A histidine in a loop of the target, a HAD family hydrolase from Bacillales, offers a binder both a ring to pack against and a partner for hydrogen bonding. The starting design, an 86-residue minibinder, uses it in both ways. All structures and binding outcomes here come from computation, and none has been measured.

Target sequence: MIKAVIFDFDGTIVDTESLWYEVFKQILSEDYGFELGLEDFAKGIGTTDDILFNYIDSKLGIQINRESVQEKTEKAFQSQRDILILREGIQDLIEKCIEKGLKLGVASSSGREWVKHYLDHFGIEGHFQTIKTKEDVEKVKPDPALYIKALEEMGVEPEESLAIEDSVNGSIAAVQAGMHCAAVPNDVTHFLSFHEKVMRYKAFSEIPIDELIMGQGES

Starting binder: GARQAAHDRMQALLDRMNAIPDYEALSEAELEGHIAAILDQLVDNPTWASSDNPAERSVWKQLLVYLDDASVILYRKREAREARNR

This is the structural model for those sequences.
Amino acid sequence: MIKAVIFDFDGTIVDTESLWYEVFKQILSEDYGFELGLEDFAKGIGTTDDILFNYIDSKLGIQINRESVQEKTEKAFQSQRDILILREGIQDLIEKCIEKGLKLGVASSSGREWVKHYLDHFGIEGHFQTIKTKEDVEKVKPDPALYIKALEEMGVEPEESLAIEDSVNGSIAAVQAGMHCAAVPNDVTHFLSFHEKVMRYKAFSEIPIDELIMGQGES
Amino acid sequence: GARQAAHDRMQALLDRMNAIPDYEALSEAELEGHIAAILDQLVDNPTWASSDNPAERSVWKQLLVYLDDASVILYRKREAREARNR
Repeated sequence: MIKAVIFDFDGTIVDTESLWYEVFKQILSEDYGFELGLEDFAKGIGTTDDILFNYIDSKLGIQINRESVQEKTEKAFQSQRDILILREGIQDLIEKCIEKGLKLGVASSSGREWVKHYLDHFGIEGHFQTIKTKEDVEKVKPDPALYIKALEEMGVEPEESLAIEDSVNGSIAAVQAGMHCAAVPNDVTHFLSFHEKVMRYKAFSEIPIDELIMGQGES
Repeated sequence: GARQAAHDRMQALLDRMNAIPDYEALSEAELEGHIAAILDQLVDNPTWASSDNPAERSVWKQLLVYLDDASVILYRKREAREARNR
């Protein structure tokens, strides 16, 4: 029986991953004539940028200028950050949670300014009782500390809470915090596998909120 | 003690992973089992991701690489099977 929902931010509330993909795709095409596919982007960035850059070097048979690509992609991302929108269905999920009287929170491995900027920009910051970011903890996801601190501030038990995630690291953090976890992968994370304790859904609208409030869907 | 047992589990995991060199050769069921085992290790050991011990951070990253590789291959096998059954 849940009383609270805690949202991941990047890739869950806002689709930052698709913008990163488009930015990398554009820069690599323009500077190197390299056509970056979505599966290559998704497969190669499951860990670190080094894996993606090593893959590109191998395919091109040269060592690309990583500093130049990183600088250009960062600049291009920041110049387009105002086109970022809410993921489809997230606003409806938030509104349903409010209608049902659930407490809402955000737990993000990103910085506070970044997260609050977009929550304010979309006019949804006021819905969240707590917002925990990398400044609030020593270790970000997959360490459970972000979720634990959000739960403490909201005054709810982990087993009374649902985490909404798009990534393996985030889902591990939620499971380790003792929370229920619903994963709604995006286009970049679609190929990933999640632990058996994680409930995977194709869309936010498929999350059975009413059943989770009553506890009937899990027993 | 507990530190020695944890160290031994980490080394045994690395040895086991080095024994599976070709995910393409696994059946879907074998691959699903391997993926589940990787996910159990990640869930049980989230402190490795940002550990002060660089060996633990390296194992975490390596498990994520194996997970991603196995997951993409499983996805492709399922797609190929569904295409043949049509």

The binder's second helix lies against that histidine, His195, and against target Ile172 and Gln176. Its third helix reaches target Lys43, Phe191 and Ser193. Each variant makes substitutions in the template, the best binder so far.

With Asp69 to Glu, the modelled complex seems about as tightly bound as before. Asp69, on the third helix, only grazes target Lys43, and the longer glutamate finds no lasting partner. The template keeps aspartate.

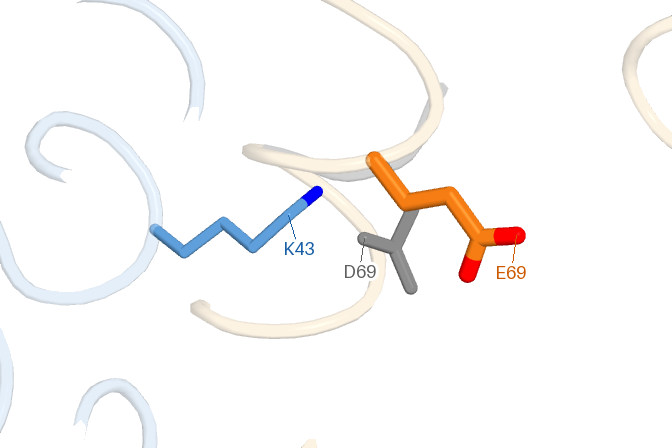
Asp69 to Glu near target Lys43, with the old side chain gray, the new one orange and the target blue. Here and below, any dashes link polar atoms that lie close in one sampled model; some don't hold up in repeat predictions, and the text doesn't count them.

The model suggests that Leu42 to Gly has little effect on recognition of the target. This second-helix position gives up packing on target Ile172, but its backbone bonds to target Gln176, and binder Ser50 gains hydrogen bonds to target Lys139 and Asp143. These gains may offset the loss. Leucine stays.

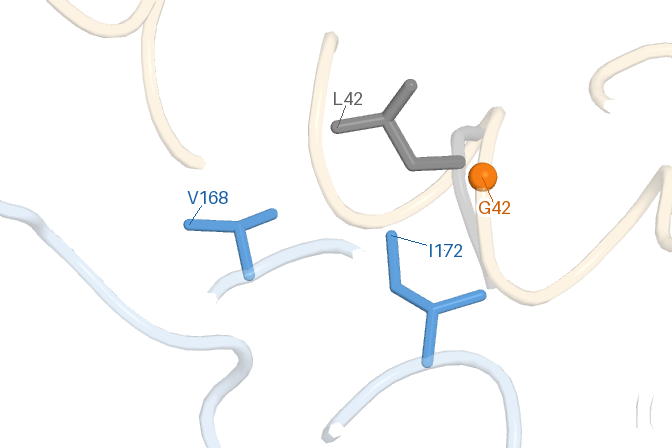
Leu42 to Gly beside target Val168 and Ile172.

In the Asp68 to Asn variant, predicted recognition is better. The aspartate, on the third helix, simply rests against target Lys43. Asparagine keeps that contact, adds target Leu192, and hydrogen-bonds to the backbone of target Lys43 and Ile45. A likely reason is that an amide can donate hydrogen bonds to backbone carbonyls, which a carboxylate cannot. This variant becomes the template.

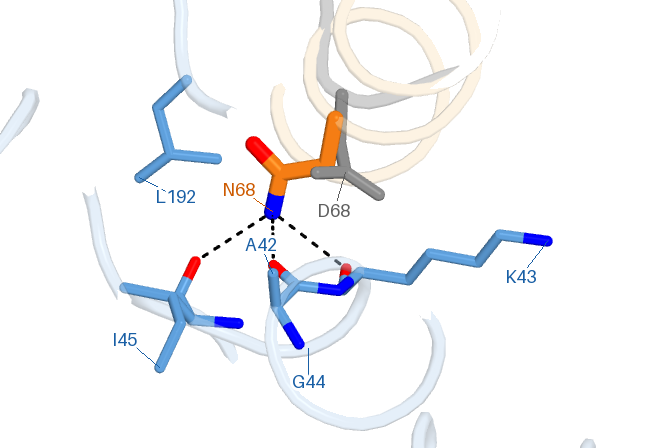
Asp68 to Asn among target Lys43, Gly44, Ile45 and Leu192.

The Ser27 to Thr variant is expected to bind about as well as the template. Neither side chain makes steady contact with the target from this binder loop, and serine is retained.

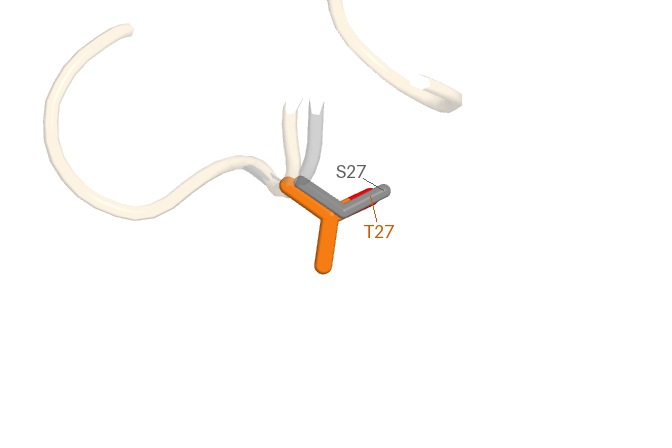
Ser27 to Thr, with no target residue close enough to draw.

Engagement of the target by the Arg76 to Ala variant is predicted to persist almost unchanged. The third helix loses a salt bridge to target Glu39, but also sheds a positive charge close to target Lys43, so the effects may roughly cancel. The template keeps arginine.

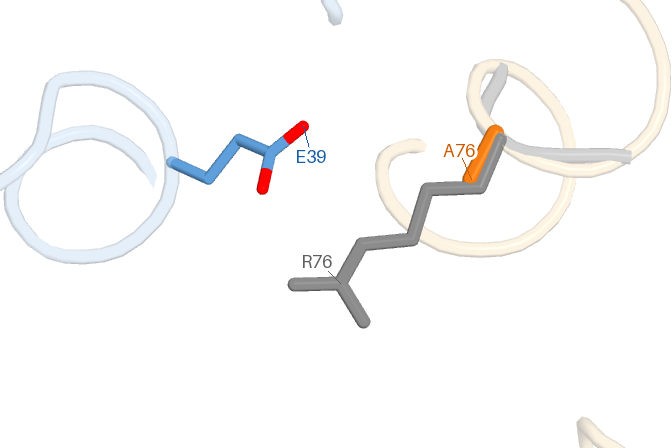
Arg76 to Ala opposite target Glu39.

With Val43 to Thr, the computed complex holds together about as firmly. Threonine, similar to valine in shape, preserves the packing on target His195 and the backbone hydrogen bond to target Gln176. It also meets target Val175, while binder Leu42 leaves target Ile172. Valine remains.

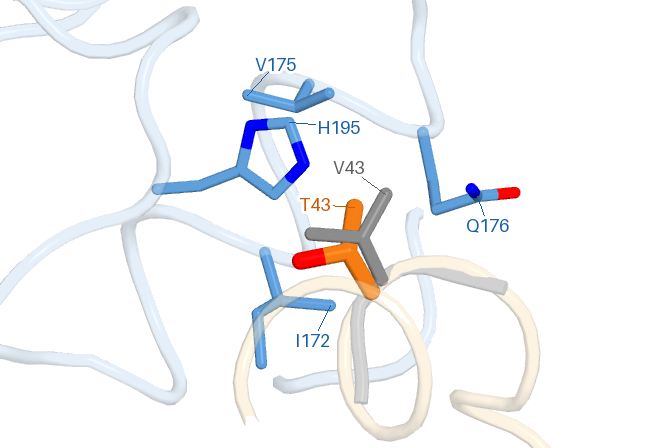
Val43 to Thr among target Ile172, Val175, Gln176 and His195.

The model suggests that combining Asn68 to Glu, Ser71 to Thr and Arg76 to Lys greatly hinders recognition. Glu68 lacks the amide's bonds to the target backbone. Thr71 still hydrogen-bonds to target Ser193, though no longer to its backbone, and Lys76 scarcely reaches target Glu39. Since alanine was tolerated at binder position 76, the lost backbone bonds are the likelier cause. None of the substitutions is kept.

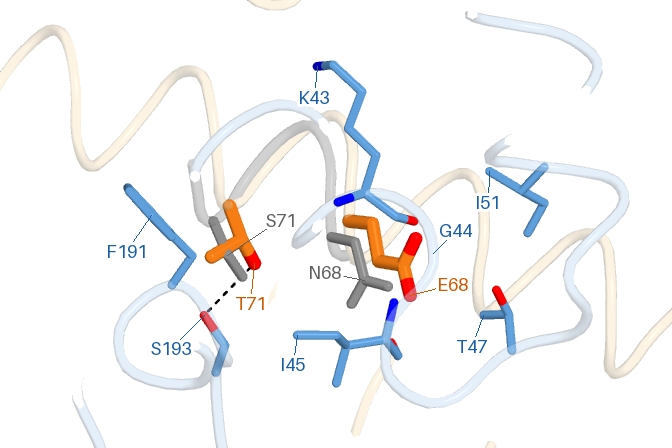
Asn68 to Glu and Ser71 to Thr near target Lys43, Ile45 and Ser193.

In the variant taking binder Thr47 to Asp, computed recognition improves. The threonine, on the second helix, has no steady partner, and aspartate only brushes target Lys139. Elsewhere, binder Pro46 settles on target Pro142, and binder Tyr75 hydrogen-bonds to target His190. These shifts or attraction to the lysine may help, though the direct contact explains little. This variant is the new template.

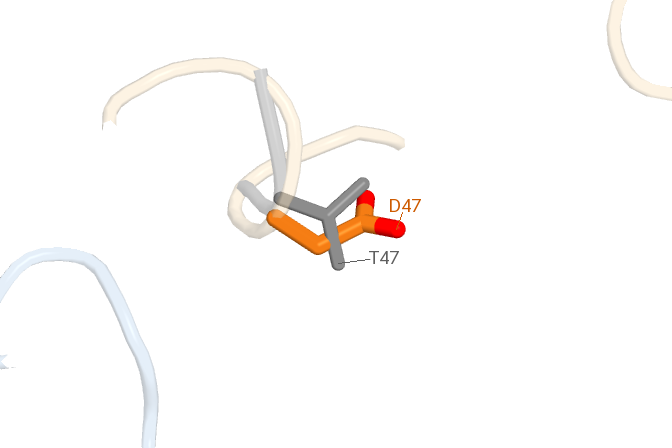
Binder Thr47 to Asp, with no target residue near enough to be shown.

The variant with Leu42 to Phe, Asn68 to Ser and Tyr75 to Ile is predicted to bind far worse. Phe42 adds packing on target Val168, but Ser68, probably too short, misses the backbone of target Lys43 and Ile45. Ile75 keeps target Phe191 and loses target His190. The blame cannot be divided among the substitutions, and the template stands.

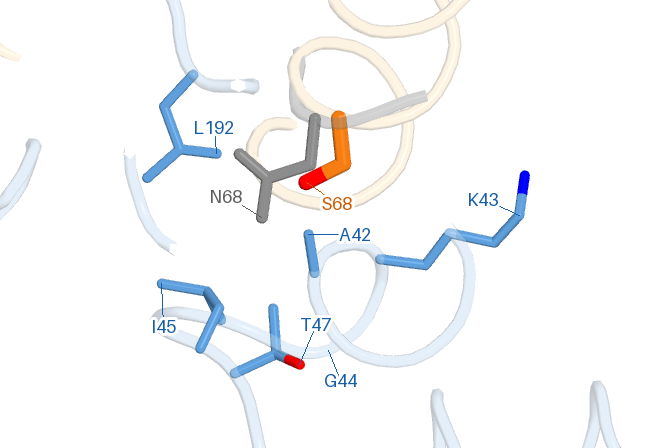
Asn68 to Ser facing target Lys43, Ile45 and Leu192.

Engagement by the variant carrying Pro46 to Ala, Asp47 to Thr and Tyr66 to Ile intensifies in the model. Ala46 stays against target Gln176 but releases target Pro142. The restored threonine skims target Asp143 and Pro144 instead of Lys139, and binder position 66 has no steady contact before or after. Binder Val43 trades its backbone bond to target Gln176 for packing on target Val175, and binder Ser71 packs against target Ser193. These contacts do not clearly explain the gain. All three substitutions enter the template.

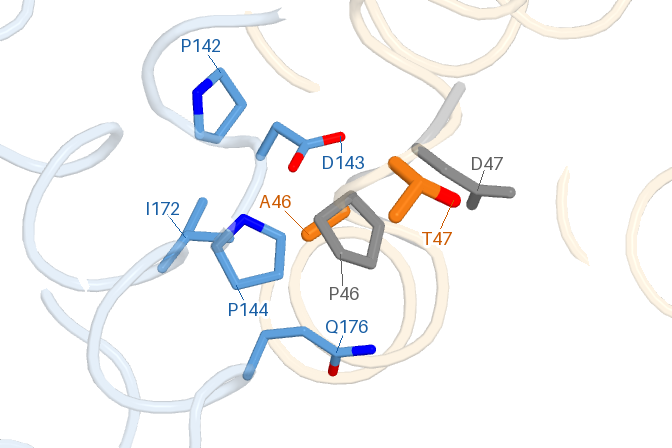
Pro46 to Ala and Asp47 to Thr near target Pro142, Asp143, Pro144 and Gln176.

With Asn68 to Gln, the predicted complex seems about as tight. Glutamine still lies against target Lys43 and Leu192 and bonds to the backbone of target Ile45, though not that of Lys43. A longer amide apparently serves too, but asparagine stays.

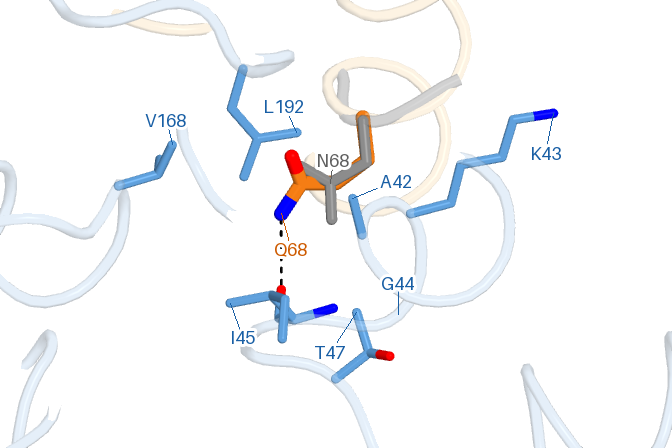
Asn68 to Gln beside target Lys43, Ile45 and Leu192.

The model suggests that Asp44 to Gln, Asn68 to Asp and Ser71 to Leu together severely impair recognition. Binder position 44 remains at the fringe of target Gln176. The binder shifts, with Asp68 bonding to target Thr47 and Thr48 instead of Lys43 and Ile45. Leu71, lacking a hydroxyl, forfeits the hydrogen bonds to target Ser193. Losing both sets of original bonds plausibly unseats the third helix. The template is unchanged.

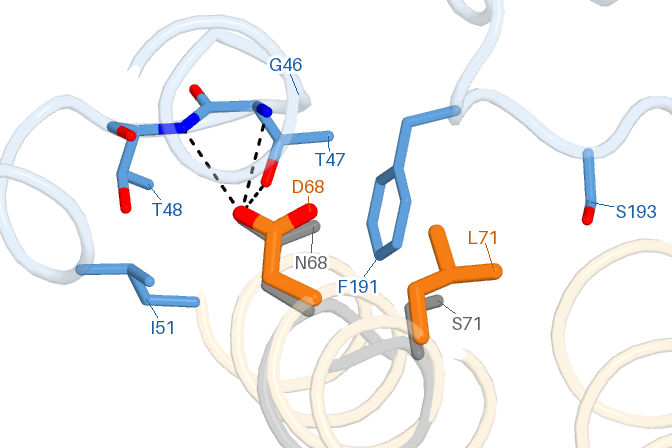
Asn68 to Asp and Ser71 to Leu near target Thr47, Thr48 and Ser193, with the old binder laid onto the new pose.

In the Trp60 to Tyr variant, predicted recognition is essentially intact. The smaller ring on the third helix still covers target Pro142 but no longer reaches target Ile172, a contact that appears dispensable. Tryptophan is retained.

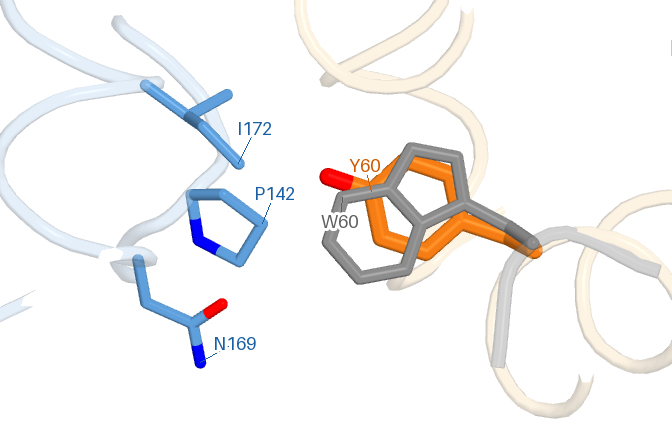
Trp60 to Tyr beside target Pro142, Asn169 and Ile172.

The Tyr75 to Phe variant binds about equally well, by prediction. Removing the hydroxyl ends a hydrogen bond to target His190, yet the ring still rests on target His190 and Phe191, suggesting that the bond adds little. The template keeps tyrosine.

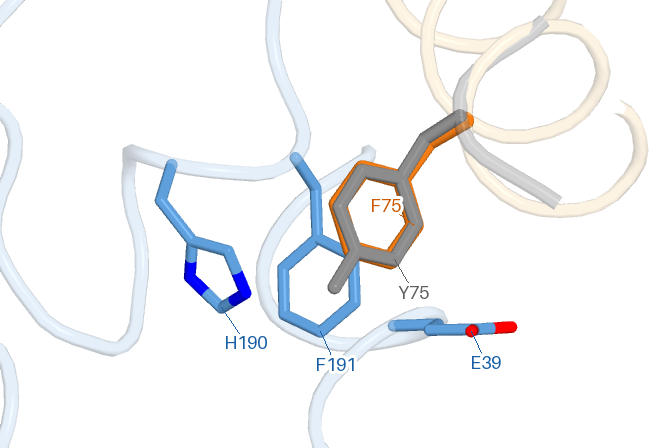
Tyr75 to Phe near target Glu39, His190 and Phe191.

Engagement by the variant with Leu39 to Tyr, Val43 to Tyr and Asp44 to Tyr is computed to wane sharply. Tyr39 extends to target Val168 and Ile172 and bonds to the backbone of target Ser193. Tyr43 adds target Gln176, while Tyr44 has no steady partner. However, binder Asp40 loses its hydrogen bond to target His195, and binder Leu42 leaves target Ile172. The bulky rings may make their contacts at the expense of the second helix's overall fit. None is carried forward.

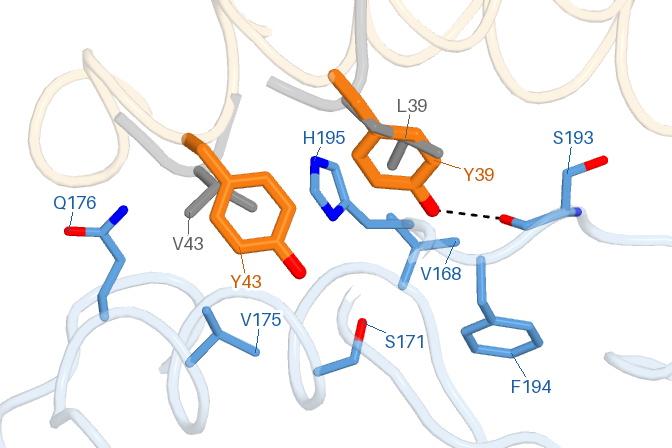
Leu39 to Tyr and Val43 to Tyr among target Val168, Gln176, Ser193 and His195.

With Asp44 to Thr, the modelled complex seems about as tightly bound. Either side chain only glances off target Gln176, which may be why removing the charge matters little. Aspartate remains.

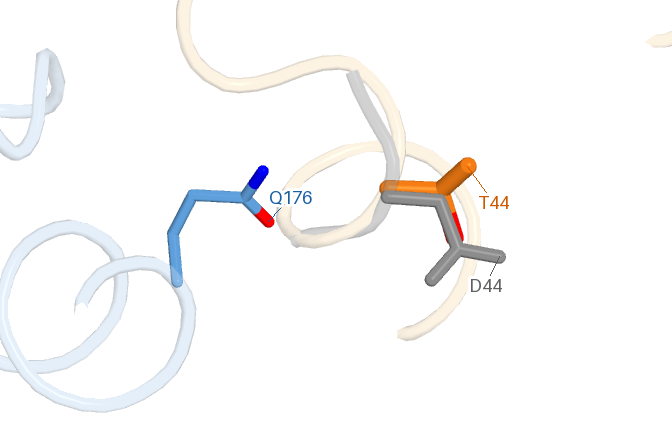
Asp44 to Thr next to target Gln176.

The model suggests that Val43 to Lys, Ala46 to Arg and Ser50 to Gly together weaken recognition greatly. Arg46 gains packing on target Pro142 and Ile172 and a hydrogen bond to target Gln176. The new lysine, however, lacks valine's nonpolar contacts with target Ile172 and Val175, and Gly50 all but lets go of target Lys139. Charge beside a hydrophobic patch and a helix loosened by glycine could both contribute. The template stands.

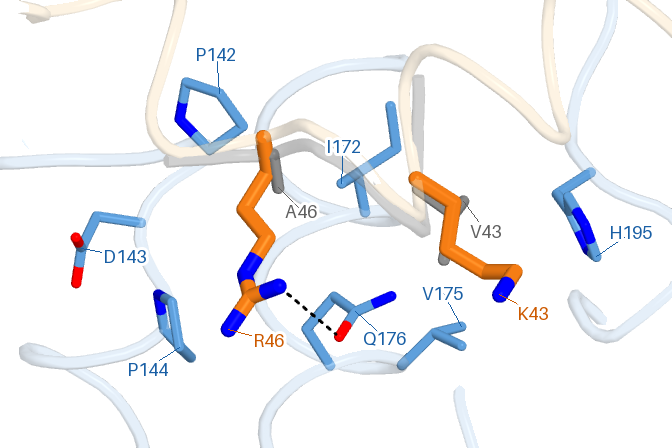
Val43 to Lys and Ala46 to Arg near target Pro142, Ile172, Val175 and Gln176.

The best design overall carries Pro46 to Ala, Tyr66 to Ile and Asp68 to Asn. It is predicted to bind far better than the start, with a confidently modelled interface.

Final binder: GARQAAHDRMQALLDRMNAIPDYEALSEAELEGHIAAILDQLVDNATWASSDNPAERSVWKQLLVILNDASVILYRKREAREARNR

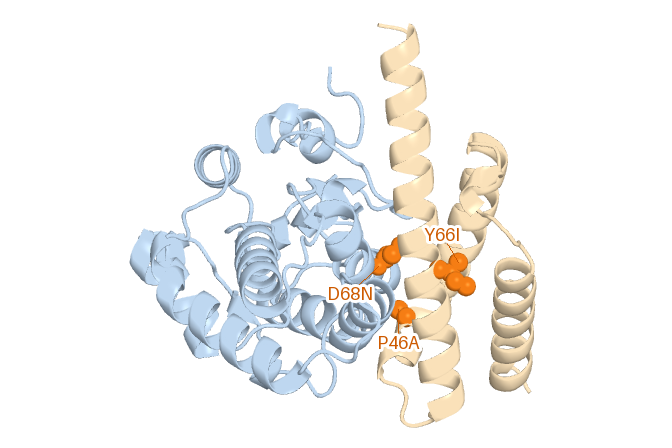
The final complex, with the target pale blue, the binder pale orange and side chains that differ from the start as orange spheres.

Against this target, the predictions most clearly favor an amide, asparagine or glutamine, at binder position 68, bonding to the target backbone around Lys43 and Ile45. They appear to favor serine at position 71, facing target Ser193, although it was replaced only in combinations. Aromatic rings suit binder position 60, on target Pro142, and position 75, on target His190 and Phe191, with some freedom in the choice of ring.

On the second helix, the favored designs set modest side chains, leucine at 39 and valine or threonine at 43, against target His195, with binder Asp40 hydrogen-bonding to it. Binder positions 27, 42, 44, 69 and 76 tolerate the single substitutions tried. The predictions argue against an acid at 68 and, on evidence from combined substitutions only, against serine there, leucine at 71, and crowding the second helix with large rings or long, positively charged side chains.